# Substitutions in a minibinder against peptide-methionine (R)-S-oxide reductase

The target was peptide-methionine (R)-S-oxide reductase from Echinozoa, or possibly one domain of it.

Target sequence: MSMGNSQQMPSSGSTEPENYEVKVDKEELKQKLTPLQYSCTQEKGTERAFAGEYTDLKDDGNFYCVVCDNILFKSGDKFDSGSGWPSFSDMAGQGTVKSKEDYSHGMLRTEVVCAKCGAHLGHVFNDGPKTTGLRYCINSACLNFKGEAKPGL

Starting binder sequence: SERERARRFFEAALEEIREAYEEGESEDELTQRALVLLEYILPFVRGRPLYREVVESANDAFDPEDDERAEEFLELLEELIEEVGR

Predicted starting complex, target first:
Amino acid sequence: MSMGNSQQMPSSGSTEPENYEVKVDKEELKQKLTPLQYSCTQEKGTERAFAGEYTDLKDDGNFYCVVCDNILFKSGDKFDSGSGWPSFSDMAGQGTVKSKEDYSHGMLRTEVVCAKCGAHLGHVFNDGPKTTGLRYCINSACLNFKGEAKPGL
Amino acid sequence: SERERARRFFEAALEEIREAYEEGESEDELTQRALVLLEYILPFVRGRPLYREVVESANDAFDPEDDERAEEFLELLEELIEEVGR
């Protein structure tokens, strides 16, 4: 079994200079974001397992970047992974997230970032549902959920 | 077997964490090493109650003033890795 080789995961722009459509001002973000949101998006922090706002969320809707409001994931791709973090089988649309190699902490992983502002979101693994084979393991603190209104109720 | 090869790989990774702990790596780095390892263990132990216990305790495991807590966590992680081979 090959462990730690994540370069076969979906990837876009992982070797290019960091040149995102949305430019962020970190001092403004510290005022806008909670400490946890800032740590996760800007300092590559990881929220505690099973503690995130969206880990067990089952409502229909979309998940947006907490920094720049770019759409990232849809509830229809969310699944129960048992990991302790919100998990998605696919991105909301082609190119909404980007992948980068991450050699930190003793193992190779594939980091996932917001394609528009570069905010850290989490990592992607190849142990997901058979639909895509992918598990996007994402910090709730990096997301803002917007539910869908039920028609006629 | 695939599970047995994975178990041996994870045992080696755990030993690296133990060495890092003995060498005095920071609480934050030790926690991150453990969480990364747990991300790779997950597919072999998905749904087992021990996995949740270990992953929930990881952030509190490496208190520099409480070696007993760290040793308890590392023993739980070792036990979880043994389940990979079952």
């Amino acid at each position: 079994m090959s462990m730690g080789n994540s370069q076969q995961m979906p990837s876009s722009g992982s070797t290019e200079p960091e040149n995102y459509e949305v430019k962020v001002d970190k001092e403004e973000l510290k005022q806008k974001l909670t400490p946890l949101q800032y740590s996760c998006t800007q300092e590559k922090g990881t929220e505690r397992a099973f503690a995130g706002e969206y880990t067990d969320l089952k409502d229909d809707g979309n998940f947006y970047c907490v920094v720049c409001d770019n759409i990232l994931f849809k509830s229809g791709d969310k699944f129960d992974s048992g990991s302790g973090w919100p998990s998605f089988s696919d991105m909301a649309g082609q190119g909404t997230v980007k992948s980068k190699e991450d050699y930190s902490h003793g193992m190779l992983r594939t980091e996932v970032v917001c394609a528009k502002c570069g905010a850290h979101l989490g990592h992607v693994f190849n142990d997901g549902p058979k639909t895509t084979g992918l598990r996007y393991c994402i910090n709730s603190a990096c997301l803002n959920f917007k539910g869908e209104a039920k028609p006629g109720l | 077997s695939e599970r047995e090869r994975a178990r041996r790989f994870f045992e080696a990774a755990l030993e690296e964490i133990r060495e890092a702990y003995e060498e005095g790596e920071s609480e934050d780095e030790l926690t991150q090493r453990a969480l990364v390892l747990l991300e790779y263990i997950l597919p072999f132990v998905r749904g087992r109650p021990l996995y949740r216990e270990v992953v929930e305790s990881a952030n509190d495991a490496f208190d520099p003033e409480d070696d007993e807590r760290a040793e308890e966590f590392l023993e739980l992680l070792e036990e979880l890795i043994e389940e990979v081979g079952r």

All structures were computed models, and the effects on binding were predicted from their interfaces rather than measured.

1. With R33H/Y51N in the binder, the complex was predicted to form far less readily than with the starting design. R33 had rested against target H105, which H33 only grazed, and N51 lost the tyrosine's contact with target S83. The binder shifted, finding new contacts but giving up those of E29 with target H105 and of V55 with target A49 and W85. The shorter side chains may have been unable to support the original placement.

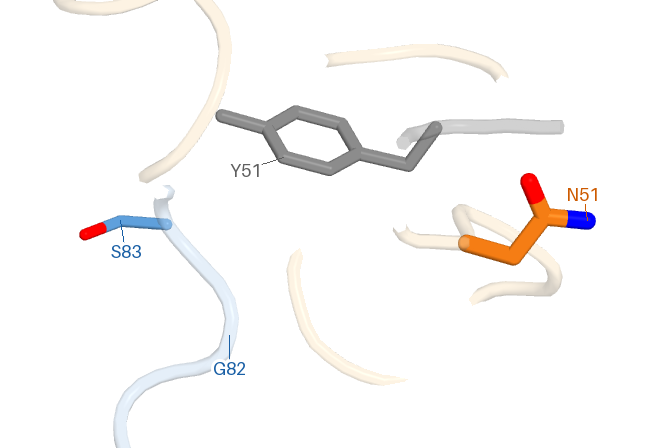
Y51N beside target G82 and S83, with the old side chain in gray, the new one in orange and target residues in blue. Here and below, any dashes link polar atoms that lie close in one sampled model; only those that persist from model to model count as bonds in the text.

2. Introducing Q32S/P43H into the starting design greatly decreased its predicted affinity. Q32 had lain against target H105, whereas the shorter serine had no stable partner. H43 still touched target D127, as the proline had. Contacts gained elsewhere apparently did not offset the loss of reach at position 32, the loss of proline's backbone constraint, or both.

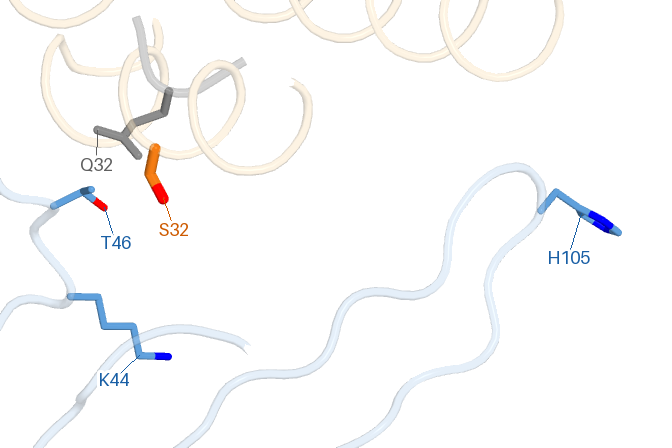
Q32S with target K44, T46 and H105.

3. Checked in silico, F9W/R52H looked like a downgrade. F9, in the binder's first helix, had touched target M3 and M107, but the larger tryptophan kept only M107. H52 remained against target F50. The lost methionine contact may have mattered, or histidine may have covered the aromatic ring less well than the long arginine.

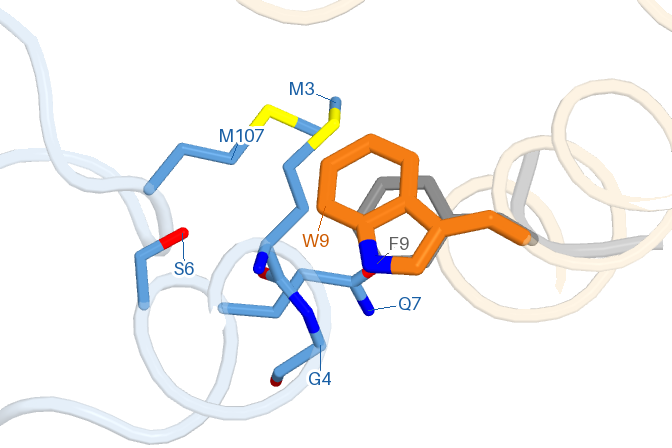
F9W with target M3, G4, S6, Q7 and M107.

4. As long as it included Y51K/E56Q, the binder was expected to fall far short of the running best. Y51 and E56, both in its third helix, had met target S83 and F50, respectively. The variant could not be placed reliably, so its contacts offered no explanation, although it shared the loss of the Y51 ring with variant 1.

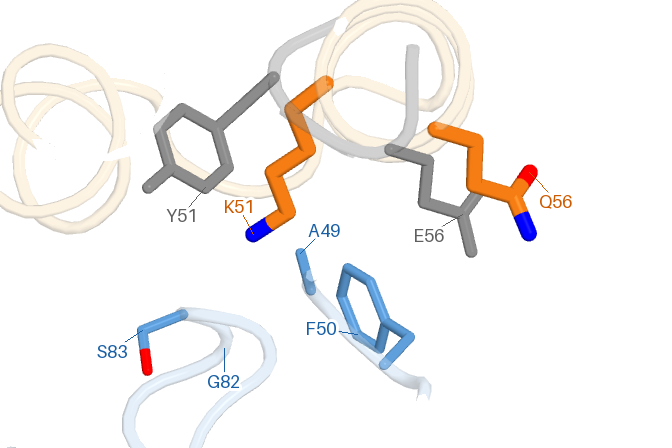
Y51K/E56Q with target A49, F50, G82 and S83.

5. L37I/V55Y seemed to diminish modelled affinity sharply. Either residue at position 37 only brushed target M107. V55 had fitted against target A49, F50 and W85, whereas Y55 missed F50, and binder R46 lost its hydrogen bond to the backbone of target D127. This nonpolar patch probably accommodated a compact valine better than a bulky tyrosine.

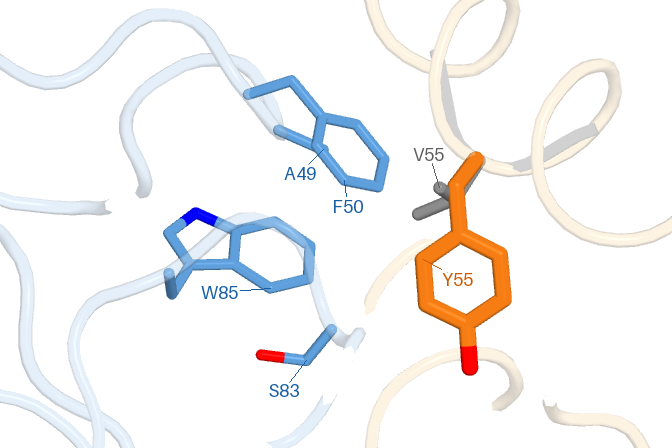
V55Y among target A49, F50, S83 and W85.

6. Upon the substitutions F9R/N59H, the complex was predicted to form more readily, and this variant became the running best. R9 gave up the phenylalanine's contacts with target M3 and M107. H59 stayed against target R48, as the asparagine had, and added a hydrogen bond to the backbone of target T46. Elsewhere, binder L35, E39 and Y51 gained contacts with target T46, R135 and F50, respectively, while R46 lost its bond to the backbone of target D127. The histidine's new bond was a plausible source of the gain, but neither substitution was tested alone.

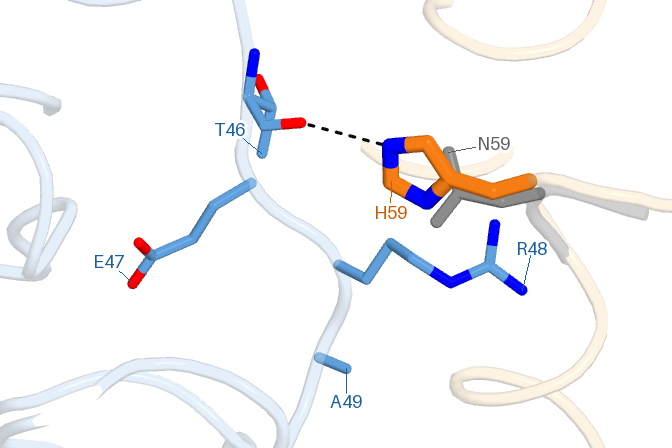
N59H beside target T46, E47, R48 and A49.

7. Introducing R33T/E39Y/Y40F/R52Y into the new running best lowered its computed affinity steeply. E39 had formed a salt bridge with target R109, which Y39 exchanged for wider packing against target W85, H123, F125 and C137. F40, lacking the hydroxyl, lost a hydrogen bond to the backbone of target L108, as well as contact with target R109. T33 and Y52 kept their partners, but the binder shifted. Added aromatic packing apparently could not replace the polar interactions.

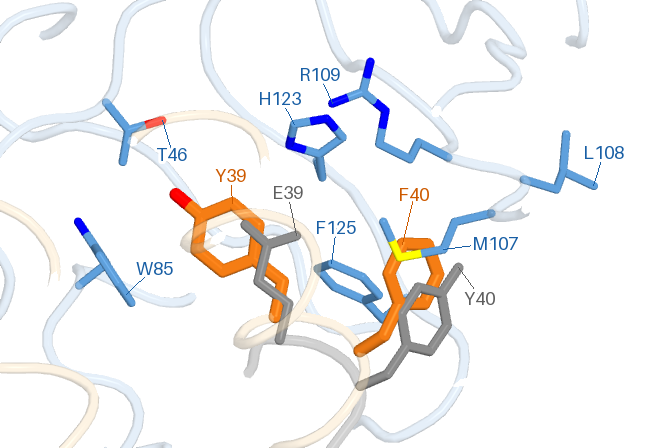
E39Y/Y40F with target residues including W85, M107, L108, R109, H123 and F125.

8. In the calculations, E29T/Q32N looked like a step down. E29 had hydrogen-bonded to target H105 and lain against it, whereas T29 made no lasting contact. N32 still touched that histidine. Both side chains became shorter, and the missing hydrogen bond was the most visible candidate for the cost.

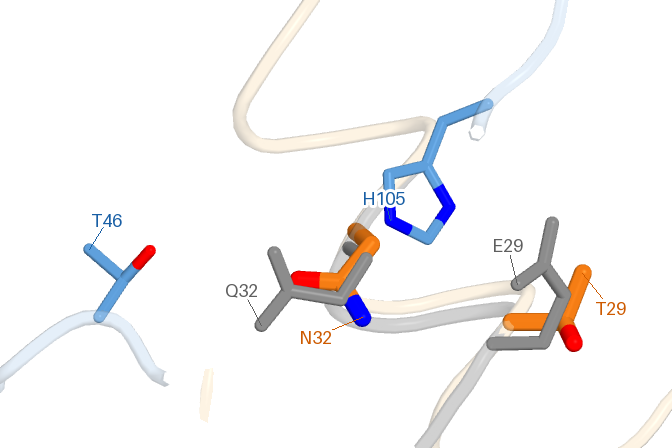
E29T/Q32N with target T46 and H105.

9. With Q32S/P43N/R52F/D60Q included, the binder was predicted to underperform the running best by a wide margin. Q32, P43 and R52 had touched target H105, D127 and F50, respectively, and D60 had formed a salt bridge with target R48. No dependable arrangement of the complex emerged, so the loss could not be traced to any one site.

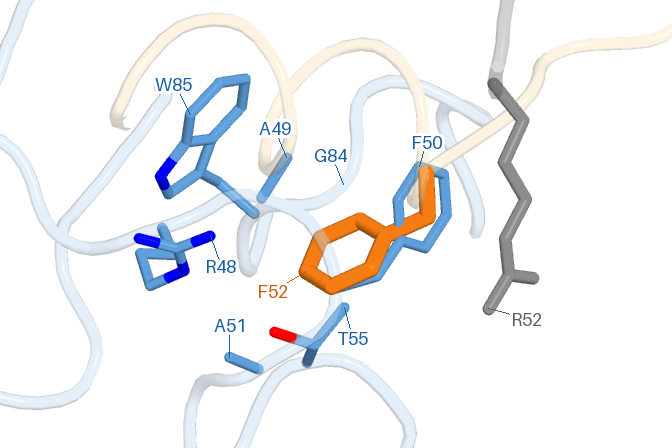
R52F, laid onto the earlier design's pose, with target residues including R48, A49, F50 and W85.

10. Q32N/L37Y/E56V/D60Q appeared to weaken predicted binding severely. N32 and V56 preserved the contacts with target H105 and F50, and Y37 lost only a marginal touch on target M107. The clearest change was at position 60, where aspartate had paired with target R48 and neutral glutamine scarcely met it. Removing that charge pair probably contributed.

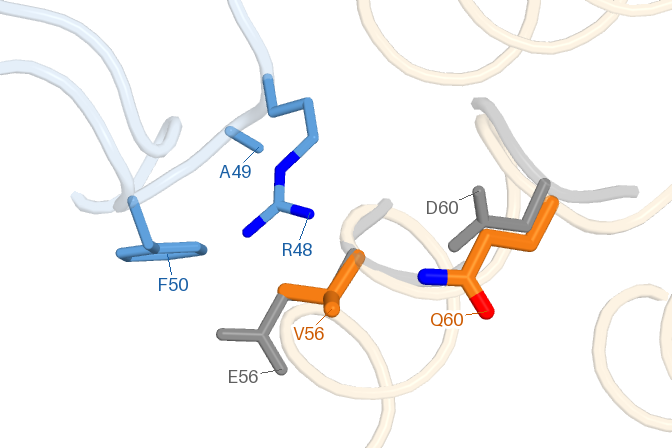
E56V/D60Q with target R48, A49 and F50.

11. After L37F/E39D, the modelled complex formed more readily, and both substitutions were carried forward. F37 had no persistent contact, where leucine had grazed target M107. D39 retained all the glutamate's interactions: the salt bridge with target R109, packing against target F125, and a hydrogen bond from its own backbone to target R135. Binder Y51 lost touch with target F50. The shorter acid may have held the charge pair with less flexibility, but the contacts themselves did not explain the gain.

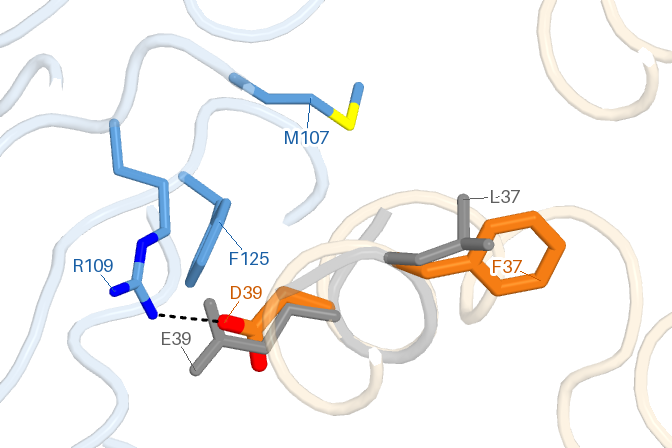
L37F/E39D with target M107, R109 and F125.

12. Placing F10R/D39P in this binder greatly reduced its expected affinity. Position 10 had no stable partner before or after. P39 kept the contacts with target F125 and R135 but lost the salt bridge with target R109. Binder R46 and H59 also lost their hydrogen bonds to the target backbone. Besides removing a charge, proline may have distorted the second helix.

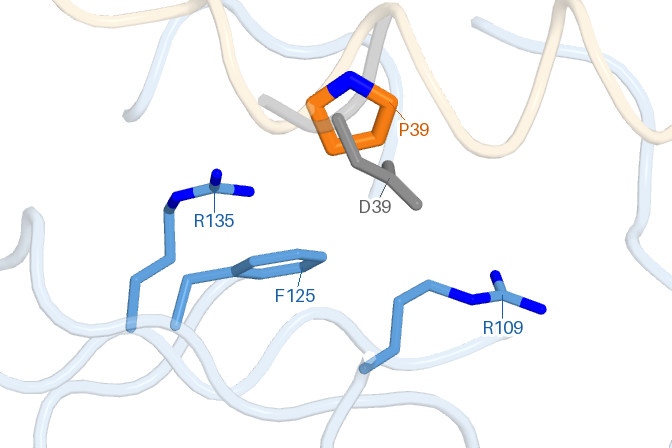
D39P with target R109, F125 and R135.

13. Evaluated computationally, Q32M/V36A/F37L/E65D looked like an upgrade, and it became the running best. M32 kept the glutamine's contact with target H105 and also reached target T46. The smaller A36 still met target M107 and R109. Position 37 reverted to leucine and again brushed target M107, while loop position 65 remained without a steady partner. A flexible, nonpolar methionine spanning two target loops offered a reasonable explanation, though its effect was not isolated.

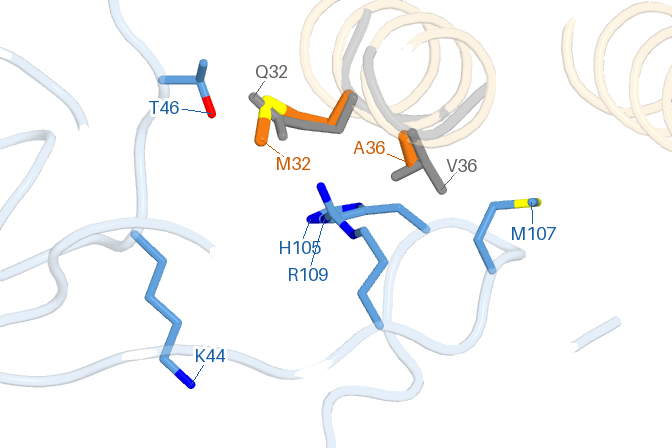
Q32M/V36A with target K44, T46, H105, M107 and R109.

14. So long as it carried R9D/P43S, the binder was expected to trail far behind the running best. R9 had made no regular contact, and P43 had sat against target D127. The variant had no trustworthy placement from which to read new contacts. Serine may have relaxed a shape that proline imposed near the end of the second helix, but the charge reversal could also have mattered.

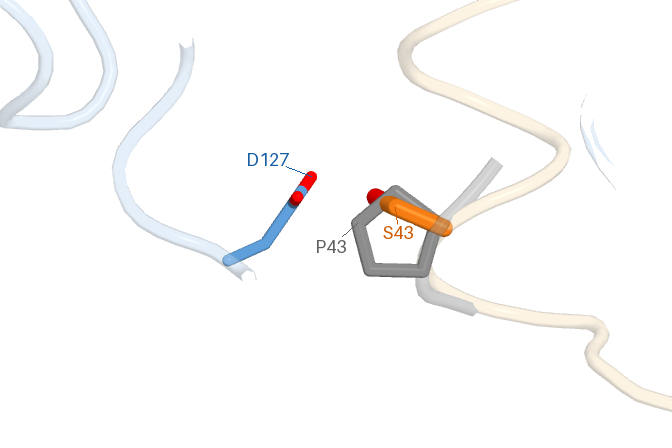
P43S, laid onto the earlier design's pose, beside target D127.

15. F10I/R33L/P43K/F44I seemed to cut predicted affinity drastically. R33 and P43 had touched target H105 and D127, whereas neither phenylalanine had consistently engaged the target. The model left the variant's position uncertain. Loss of the proline was again a possible cause, as was altered packing within the binder.

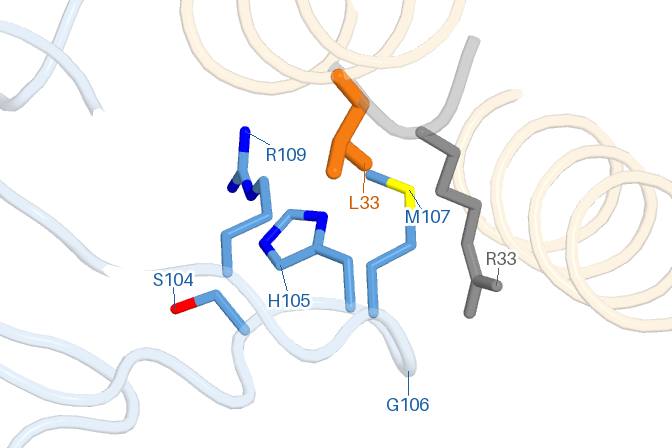
R33L with target S104, H105, G106, M107 and R109.

16. With R33K/E56R, the complex was predicted to form about as readily as before, and the running best was retained. K33 preserved both the positive charge and the contact with target H105. R56 lay against target F50, as glutamate had. Tolerance of this reversal suggested that position 56 served more through side-chain packing than through charge.

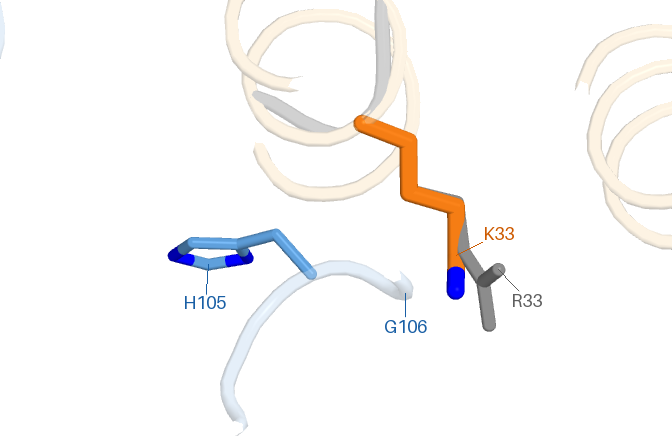
R33K beside target H105 and G106.

17. Introducing D39Y/Y51I/E56G/D60L caused a large fall in computed affinity. The substitutions removed the acids paired with target R109 and R48, the tyrosine hydrogen-bonded to the backbone of target S83, and a side chain lying against target F50. No convincing bound arrangement was found, and these losses could not be weighed separately.

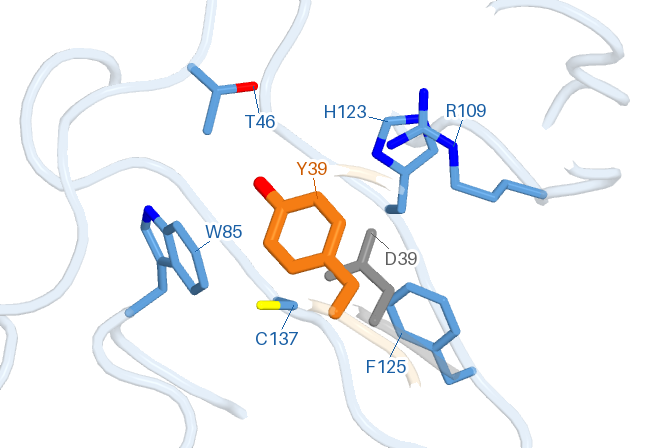
D39Y among target T46, W85, R109, H123, F125 and C137.

18. Examined in silico, M32H/Y51T looked like a major downgrade. H32 touched target H105 but lost the methionine's contact with target T46. T51 kept neither the packing nor the hydrogen bond at target S83. Binder L37 settled against target M107, while L42 left target R135. Both new side chains probably lacked the reach of those they replaced.

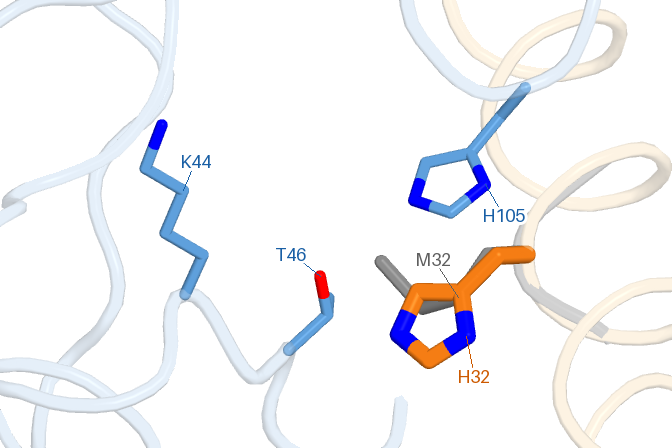
M32H with target K44, T46 and H105.

The overall best was variant 13, which carried F9R/Q32M/V36A/E39D/N59H/E65D relative to the start. It was predicted to bind far better than the starting design, through an interface modelled with confidence.

Final binder sequence: SERERARRRFEAALEEIREAYEEGESEDELTMRALALLDYILPFVRGRPLYREVVESAHDAFDPDDDERAEEFLELLEELIEEVGR

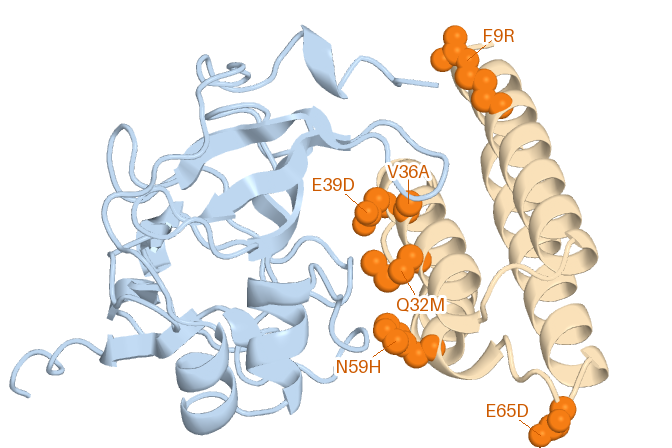
The whole final complex, with the target in pale blue, the binder in pale orange and side chains that differ from the start as orange spheres.

The predictions favored a binder that engaged this target through its second and third helices, although every variant combined substitutions and individual preferences remained inferences. On the second helix, they favored an acid at position 39, aspartate in the best design, to pair with target R109, and Y40 to cover target M107 and F125 while bonding to the backbone of target L108. Around target H105, they favored long side chains: a hydrogen-bonding E29, a methionine at 32 that also reached target T46, and arginine or lysine at 33. Alanine sufficed at 36, and proline was preferred at 43, against target D127.

On the third helix, the favored set was Y51 at target S83, a compact V55 against target A49, F50 and W85, H59 bonding to the backbone of target T46, and an acid at 60 for target R48. Position 56 accepted either charge. The changes to avoid, on these predictions, were removing the negative charge at 39 or 60, shortening the side chains at 29 or 32, placing a bulky ring at 55, and replacing P43 or Y51.